Designing a minibinder against a predicted transcriptional regulator from Lachnospiraceae

The target is a predicted transcriptional regulator from Lachnospiraceae, and the binder is a 74-residue minibinder.

Target sequence: MSLQELVIIRLNNIIKKKGITVNEAAKRSHIAPPALKNILYGNEENIGVVTLCKLCQGLEMTVSEFFGDEMFERK

Starting binder sequence: QLLSSEEALEEYDNPRAQRFYRRMGKKWDKVQKEIAEMEKKGASQKEIVRKMYAIVQYIFDALQEFEAEEAALQ

Modelled complex:
């Protein structure tokens, strides 16, 4: 499983846990809702790193919290 | 894909933001090439994630500083 696939899973889990819609997550992150949907559906070849950083800001996650999940420590 | 997906970022008409995003995209591309080389050499996922974390943390901090400077110009 690639790191990008892990990032997508992490994002989906955070959004679900916060109980907000994808549209709301996109608004909080200053990202167009269709662009976030494409990311979460796995339709993007590469996720932009500034986009990831804005998502962390909007989801109120530090970089340490985002990558601190045990999913990143396996393998 | 670089950081400069204009459709994903609402600040696409701001030349200062575009320059910032382009600079961060170049740093990201360099690290991605380094990660690809690490994978060819058999680096563990832990080593690769640590490299990724470092560049994401750097860009996150730079983004916060950039946004603070933009807010001060308002």
């Amino acid at each position: 499983m690639s790191l990008q696939e892990l990032v997508i899973i992490r994002l989906n889990n955070i959004i679900k846990k916060k109980g907000i819609t994808v549209n709301e997550a996109a608004k909080r992150s200053h990202i167009a809702p269709p662009a976030l949907k494409n990311i979460l559906y796995g339709n993007e070849e590469n996720i932009g790193v500034v986009t990831l950083c804005k998502l962390c800001q909007g989801l109120e996650m530090t970089v340490s919290e985002f990558f601190g999940d045990e999913m990143f420590e396996r393998k | 894909q670089l950081l400069s997906s204009e459709e994903a970022l609402e600040e696409y008409d701001n030349p200062r933001a575009q320059r910032f995003y382009r600079r961060m995209g170049k740093k990201w591309d360099k690290v991605q090439k380094e990660i690809a080389e690490m994978e060819k050499k058999g680096a563990s996922q832990k080593e690769i994630v640590r490299k990724m974390y470092a560049i994401v943390q750097y860009i996150f901090d730079a983004l916060q500083e950039f946004e603070a400077e933009e807010a001060a110009l308002q």

Every structure and every binding outcome described here is a computer prediction; nothing was measured in the laboratory.

The first edit is L to H at position 63 of the binder, and the modelled interaction gets much weaker. L63 sits on helix 2, where its side chain rests against V50 and C53 of the target. With H63 the model no longer places the binder reliably, so there are no new contacts to read. A likely reason is polarity: a histidine ring is a poor substitute for a greasy side chain against valine and cysteine. The starting design remains the running best.

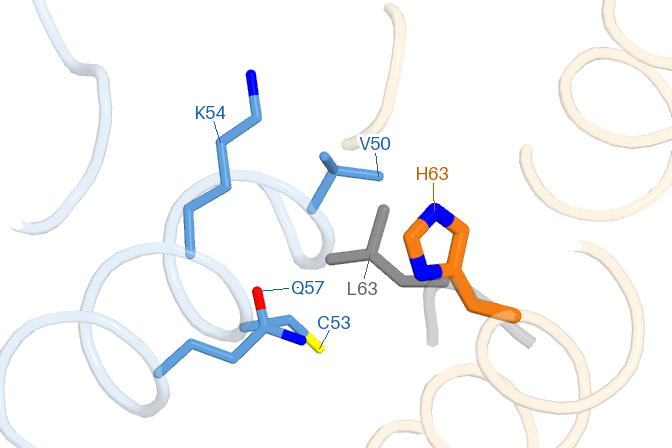
L63H in close-up, with the old side chain in gray, the new one in orange and the target's V50, C53, K54 and Q57 in blue. Here and below, any dashes link polar atoms that lie close in one sampled model; the discussion ignores those that don't recur across predictions.

Next comes E to I at position 7, in the loop before helix 1, and the mutant comes out behind in the prediction. E7 has no lasting contact with the target, so no interaction is visibly given up. The I7 mutant has no dependable predicted placement either. The edit trades a charged side chain for a greasy one, but the contacts don't show why that should cost binding. The starting design is kept.

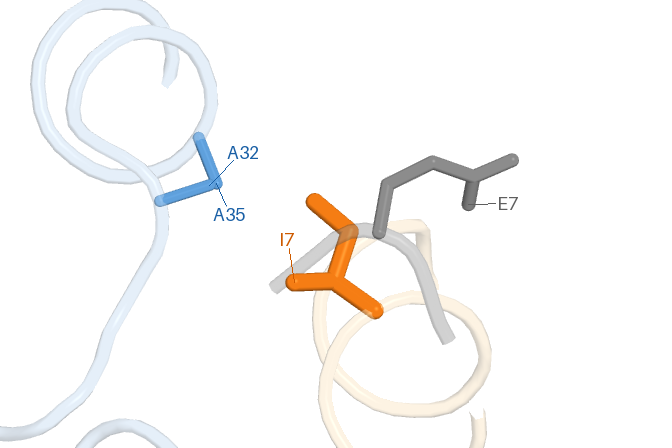
E7I in close-up, near A32 and A35 of the target.

At position 28, on helix 1, the edit is W to Q, and it brings a predicted gain. W28 lies against the target's V49. Q28 still touches V49, and its side chain also hydrogen-bonds to that residue's backbone. The binder shifts a little on the target, with Y53 now reaching F67 and V56 reaching V49, while L63 loses V50 and C53. A plausible reading is that a polar amide can satisfy exposed backbone here, which tryptophan's large ring was not doing. The Q28 mutant becomes the running best.

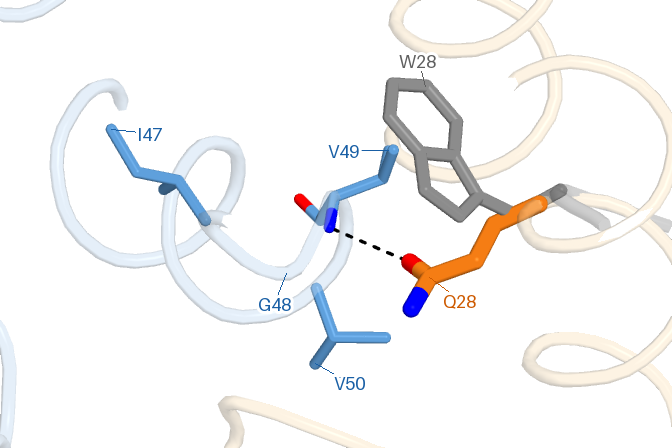
W28Q in close-up, with the target's I47, G48, V49 and V50.

K to W at position 46, near the start of helix 2, is predicted to be strongly damaging. In the running best, K46 only grazes the target's F72. W46 makes more contact, lying against E73 and R74, but its neighbors lose theirs: Q45 gives up a hydrogen bond to the backbone of R74, and M52 comes away from F67. The edit also removes a positive charge beside the acidic E73, which may be part of the cost. The Q28 mutant stays as the running best.

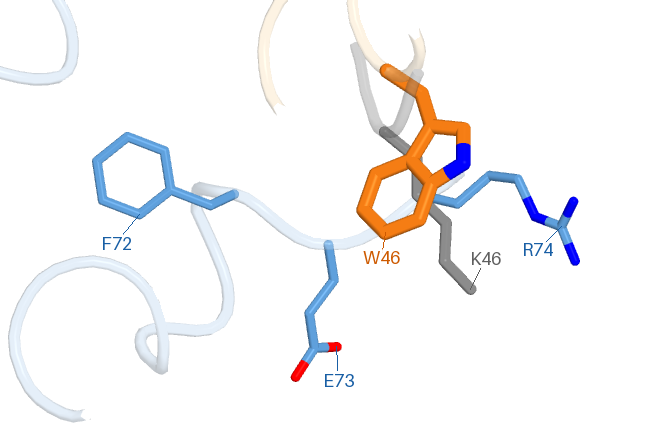
K46W in close-up, with F72, E73 and R74 of the target.

The next edit is I to V at position 59, in the middle of helix 2, and the mutant comes out ahead in the prediction. I59 packs against V49, V50 and C53 of the target, and V59 touches the same three residues with one carbon fewer. The only other change is that M24, on helix 1, now reaches V50. Perhaps the smaller side chain lets the two helices settle more comfortably, but the contacts alone barely separate the two versions. V59 joins Q28 in the running best.

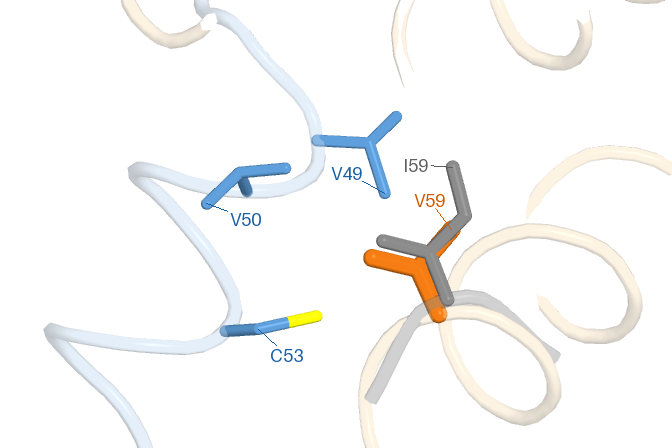
I59V in close-up, against V49, V50 and C53 of the target.

L to E at position 2, in the loop at the front of the binder, leaves the predicted binding about where it was. Neither L2 nor E2 holds a lasting contact with the target. The pose moves slightly: Q28 picks up a side-chain hydrogen bond to the backbone of V50 and I55 touches V49, while M24 loses V50. With the side chain away from the target, a swap from greasy to charged has little to act on. The running best is unchanged.

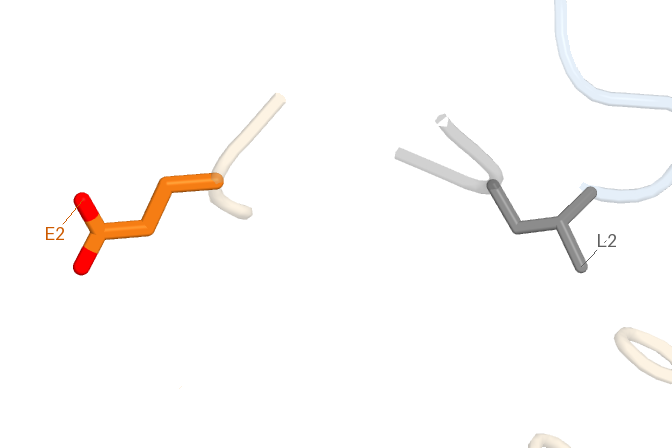
L2E in close-up, with the old binder laid onto the new pose; no target residue lies close enough to be drawn.

Q to M at position 32, toward the end of helix 1, is predicted to be tolerated, with no real change. Q32 lightly brushes the target's N46, and M32 lightly brushes V49 instead. Around it, Q28 gains a hydrogen bond to the backbone of V50 but leaves G48, and M24 leaves V50 as I55 meets V49. One weak contact replaces another, which fits the flat result. The edit is not carried forward.

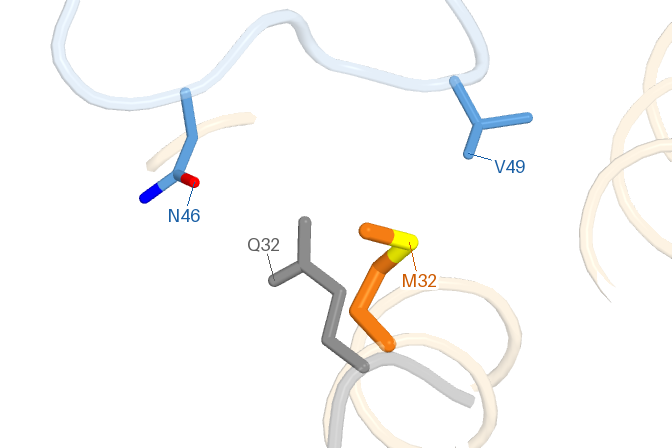
Q32M in close-up, with N46 and V49 of the target.

Position 63 returns with a gentler edit, L to V, and the predicted loss is again large. In the running best, L63 packs against the target's C53 and Q57. V63 is shorter and only grazes Q57, and the nearby E67 loses its hydrogen bond to the same glutamine. New contacts from Q28 and I55 don't make up for this. Since valine is still greasy, polarity cannot be the whole story at this position; reach seems to matter too. L63 stays.

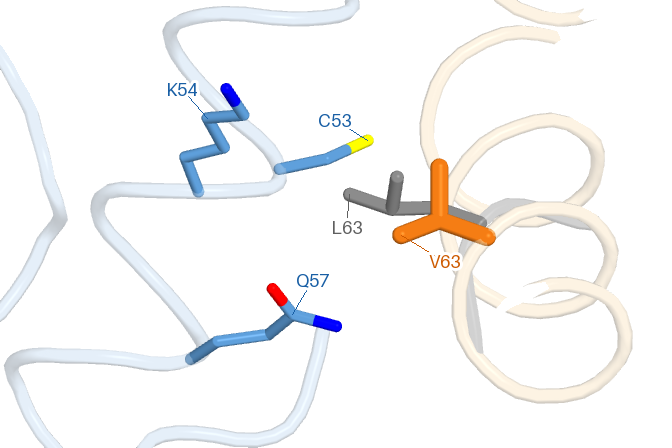
L63V in close-up, with C53, K54 and Q57 of the target.

The edit at position 45, at the start of helix 2, is Q to Y, and the prediction hardly moves. Q45 lies loosely near M1, L6, M71 and R74 of the target. Y45 settles more firmly against L6, F72 and R74, and the pose shifts enough for E10 to touch H30. The larger aromatic side chain finds more surface, yet that extra contact earns no predicted advantage. The running best keeps Q45.

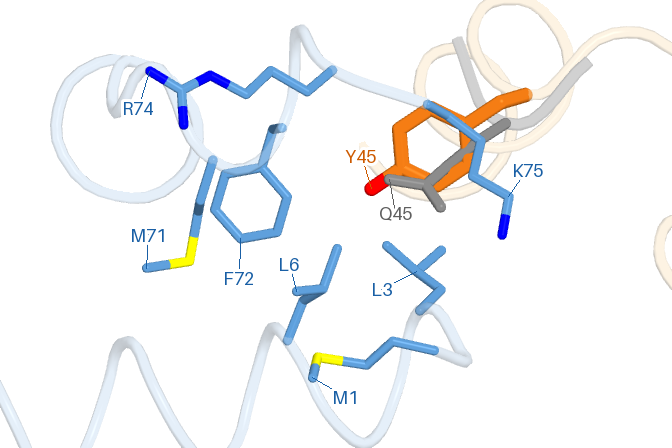
Q45Y in close-up, among target residues including L6, M71, F72 and R74.

M to L at position 24, on helix 1, is predicted to be damaging. M24 packs against the target's V50, whereas L24 hardly reaches it. Y21 loses V50 as well, and E67 loses its hydrogen bond to Q57. Q28 and Q32 gain hydrogen bonds to the target's backbone, but these don't rescue the mutant. Both side chains are greasy, so the likely difference is shape: methionine is longer and more flexible. M24 is kept.

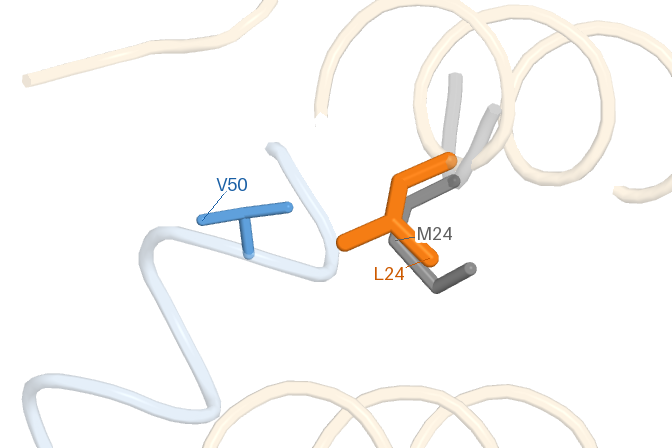
M24L in close-up, against V50 of the target.

Y to L at position 53, on helix 2, gives a mutant level with the running best. Y53 packs against V63, S64 and F67 of the target; L53 keeps V63 and F67 and gives up S64. The greasy part of the contact survives, which may be why losing the aromatic ring and its hydroxyl costs nothing noticeable. Y53 stays in place.

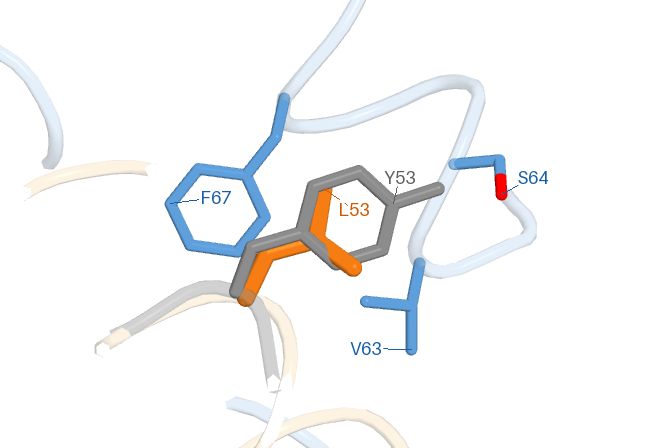
Y53L in close-up, with V63, S64 and F67 of the target.

Position 45 is edited again, this time Q to M, and the predicted binding is essentially unchanged. M45 packs against S2, L3 and L6 of the target, where Q45 had only loose contacts. Elsewhere I55 gains V49 and M24 loses V50. A flexible greasy side chain finds greasy neighbors here, but as with tyrosine, the added contact brings no visible benefit. The running best stands.

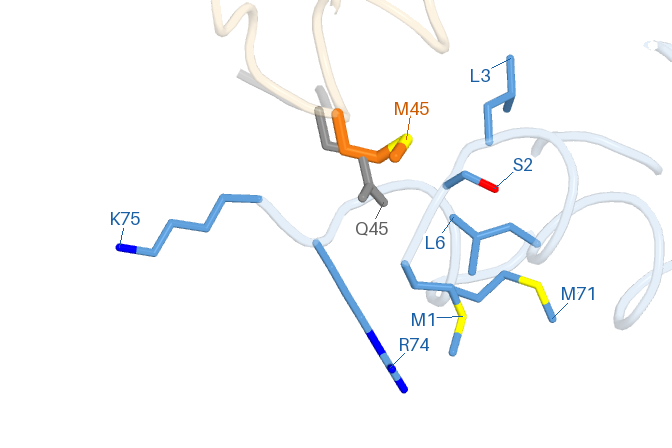
Q45M in close-up, among target residues including S2, L3 and L6.

L to P at position 63 is predicted to be severely damaging. The leucine's packing against C53 and Q57 is lost with the side chain, and the model offers no trustworthy placement for the mutant. Proline usually disrupts a helix when placed within one, and position 63 is inside helix 2, so the backbone may suffer along with the contact. The running best keeps its leucine.

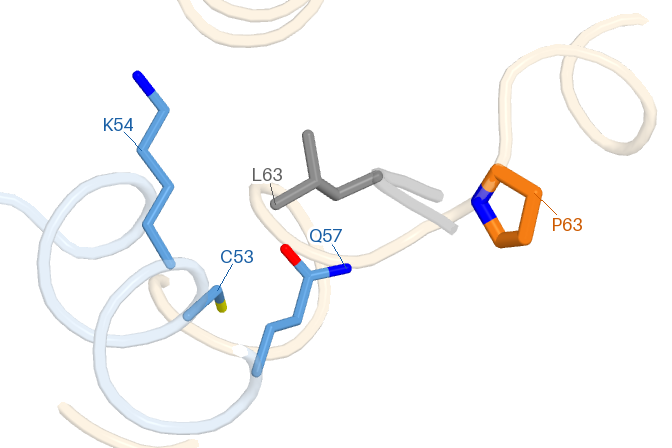
L63P in close-up, laid onto the earlier design's pose, with C53, K54 and Q57 of the target.

Q to S at position 1, the very first residue, makes no real difference to the prediction. Neither side chain holds a lasting contact with the target, and the only change elsewhere is I55 touching V49. A small polar residue replaces a larger one at a chain end that contributes little, so a flat result is unsurprising. The edit is not adopted.

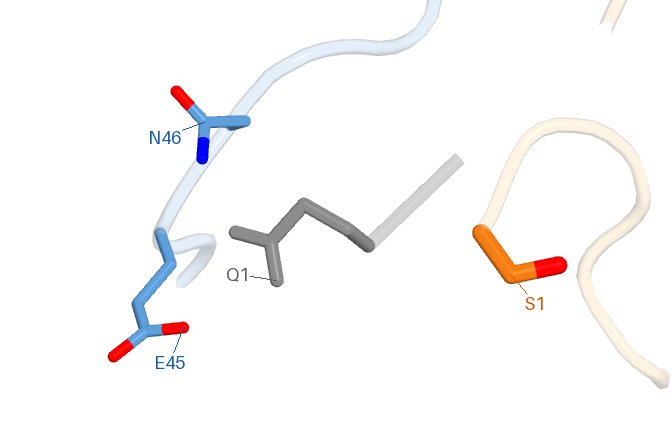
Q1S in close-up, near E45 and N46 of the target.

Q to H at position 45 also lands level with the running best. The H45 side chain forms a hydrogen bond to the backbone of the target's F72, in place of Q45's loose contacts. Y21 gains a hydrogen bond to K54, while the binder's own V49 lets go of F72. The gains and the loss may offset each other, though the contacts can't settle that. Q45 remains.

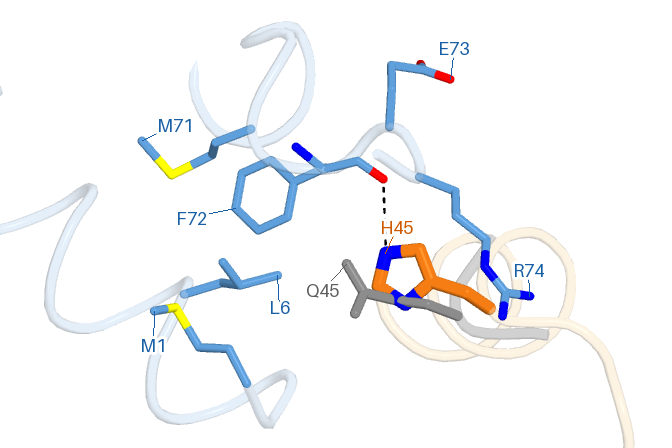
Q45H in close-up, among target residues including M71, F72 and R74.

I to S at position 55, on helix 2, is predicted to be tolerated, with binding about the same. I55 only grazes the target's V49; S55 sits more closely against it. Q28 trades its packing on V49 for V50, gaining a hydrogen bond to the backbone there, and V31 now touches V49 as M24 leaves V50. So little rests on I55 that a small polar side chain can replace it. The running best is unchanged.

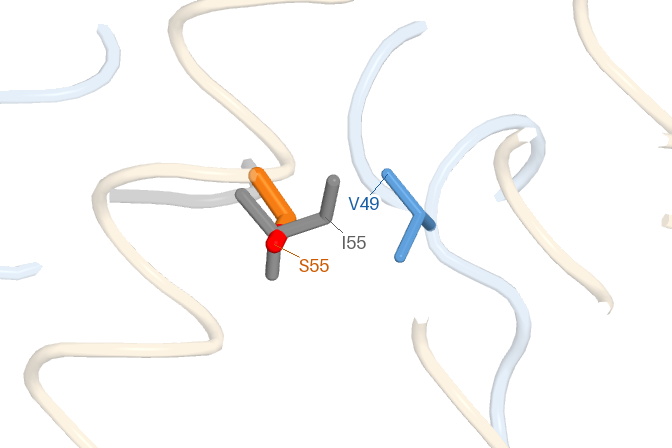
I55S in close-up, with V49 of the target.

At position 52, on helix 2, the edit is M to Y, and the modelled interaction gets stronger. M52 packs against L3 and F67 of the target; Y52 keeps both and adds L52. The pose also shifts, bringing the binder's S5 against I39 and into hydrogen bonds with E44 through both its backbone and its side chain. A broad aromatic ring suits this greasy patch, but how much of the gain comes from the ring and how much from the shift is unclear. Y52 joins Q28 and V59 in the running best.

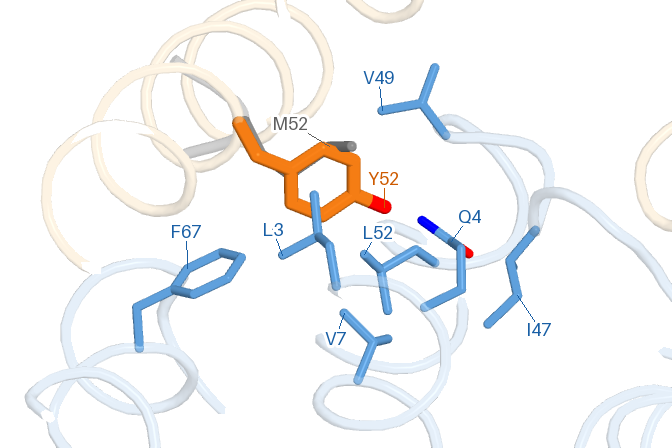
M52Y in close-up, with target residues including L3, L52 and F67.

K to R at position 46 leaves the prediction about level. K46 now forms a salt bridge with the target's E73. R46 keeps that salt bridge and adds a hydrogen bond to the backbone of E73, while L63 loses its contact with K54. Both side chains are positively charged, which probably explains why the exchange is so mild. The lysine stays.

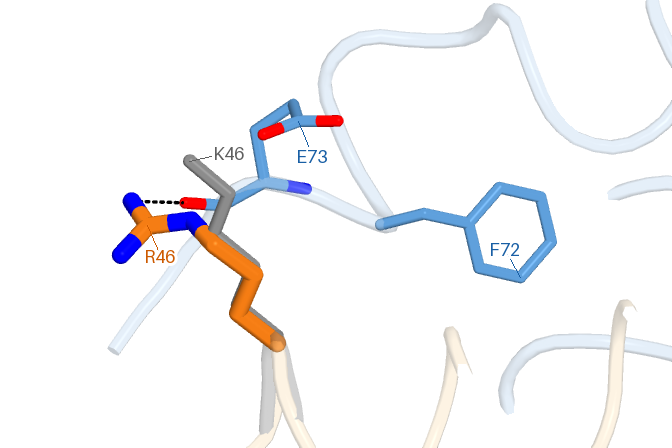
K46R in close-up, with F72 and E73 of the target.

N to P at position 14, in the loop just before P15, is likewise tolerated in the prediction. Neither side chain holds a lasting contact with the target. Farther off, E6 loses its contacts with V49, V50 and T51, while L2 gains N38 and L63 gains Q57. Why losing the E6 contacts costs nothing noticeable is not clear from the contacts. The edit is not carried forward.

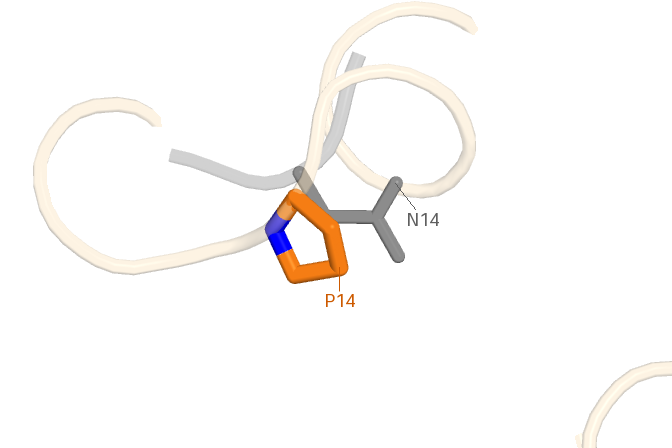
N14P in close-up; no target residue lies close enough to be drawn.

The overall best is therefore the mutant carrying W28Q, I59V and M52Y, which is predicted to bind far better than the starting design.

Final binder sequence: QLLSSEEALEEYDNPRAQRFYRRMGKKQDKVQKEIAEMEKKGASQKEIVRKYYAIVQYVFDALQEFEAEEAALQ

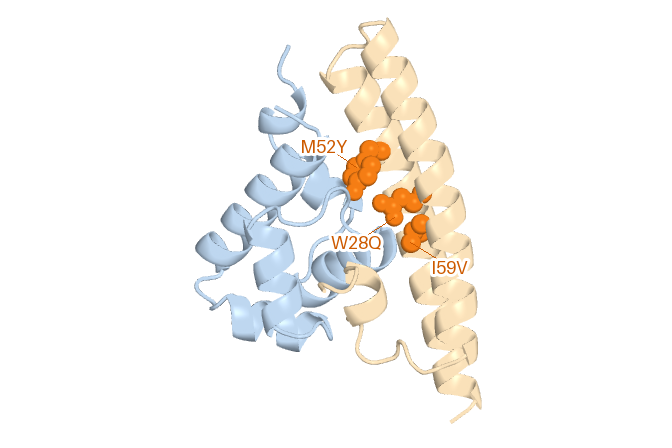
The whole final complex, with the target in pale blue, the binder in pale orange and the side chains that differ from the start as orange spheres.

What this target wants, as far as the predictions show, is a greasy face on helix 2 with polar groups around its edges. L63 is the most sensitive position tested: histidine, valine and proline are all predicted to be severely damaging, so the predictions favor keeping leucine against C53 and its neighbors. Position 59 favors a compact greasy side chain, with valine ahead of isoleucine. Position 52 favors tyrosine over methionine beside L3, L52 and F67, and position 53 accepts tyrosine or leucine against V63 and F67. On helix 1, M24 is preferred to leucine facing V50, and position 28 favors glutamine, which can hydrogen-bond to the target's exposed backbone, over tryptophan. Position 46 wants a positive charge near E73: lysine and arginine are level, and tryptophan is far behind. In the final model, S5, E6 and E10 also hydrogen-bond to the target from the front loop, but none of them was edited, so their importance is untested. Positions 1, 2, 14, 32, 45 and 55 tolerate the edits tried and are less promising places to look for gains. The things to avoid are shortening or breaking the contact at L63, putting a bulky aromatic at position 46, and counting added contacts as added binding, since position 45 gains them repeatedly with no predicted benefit.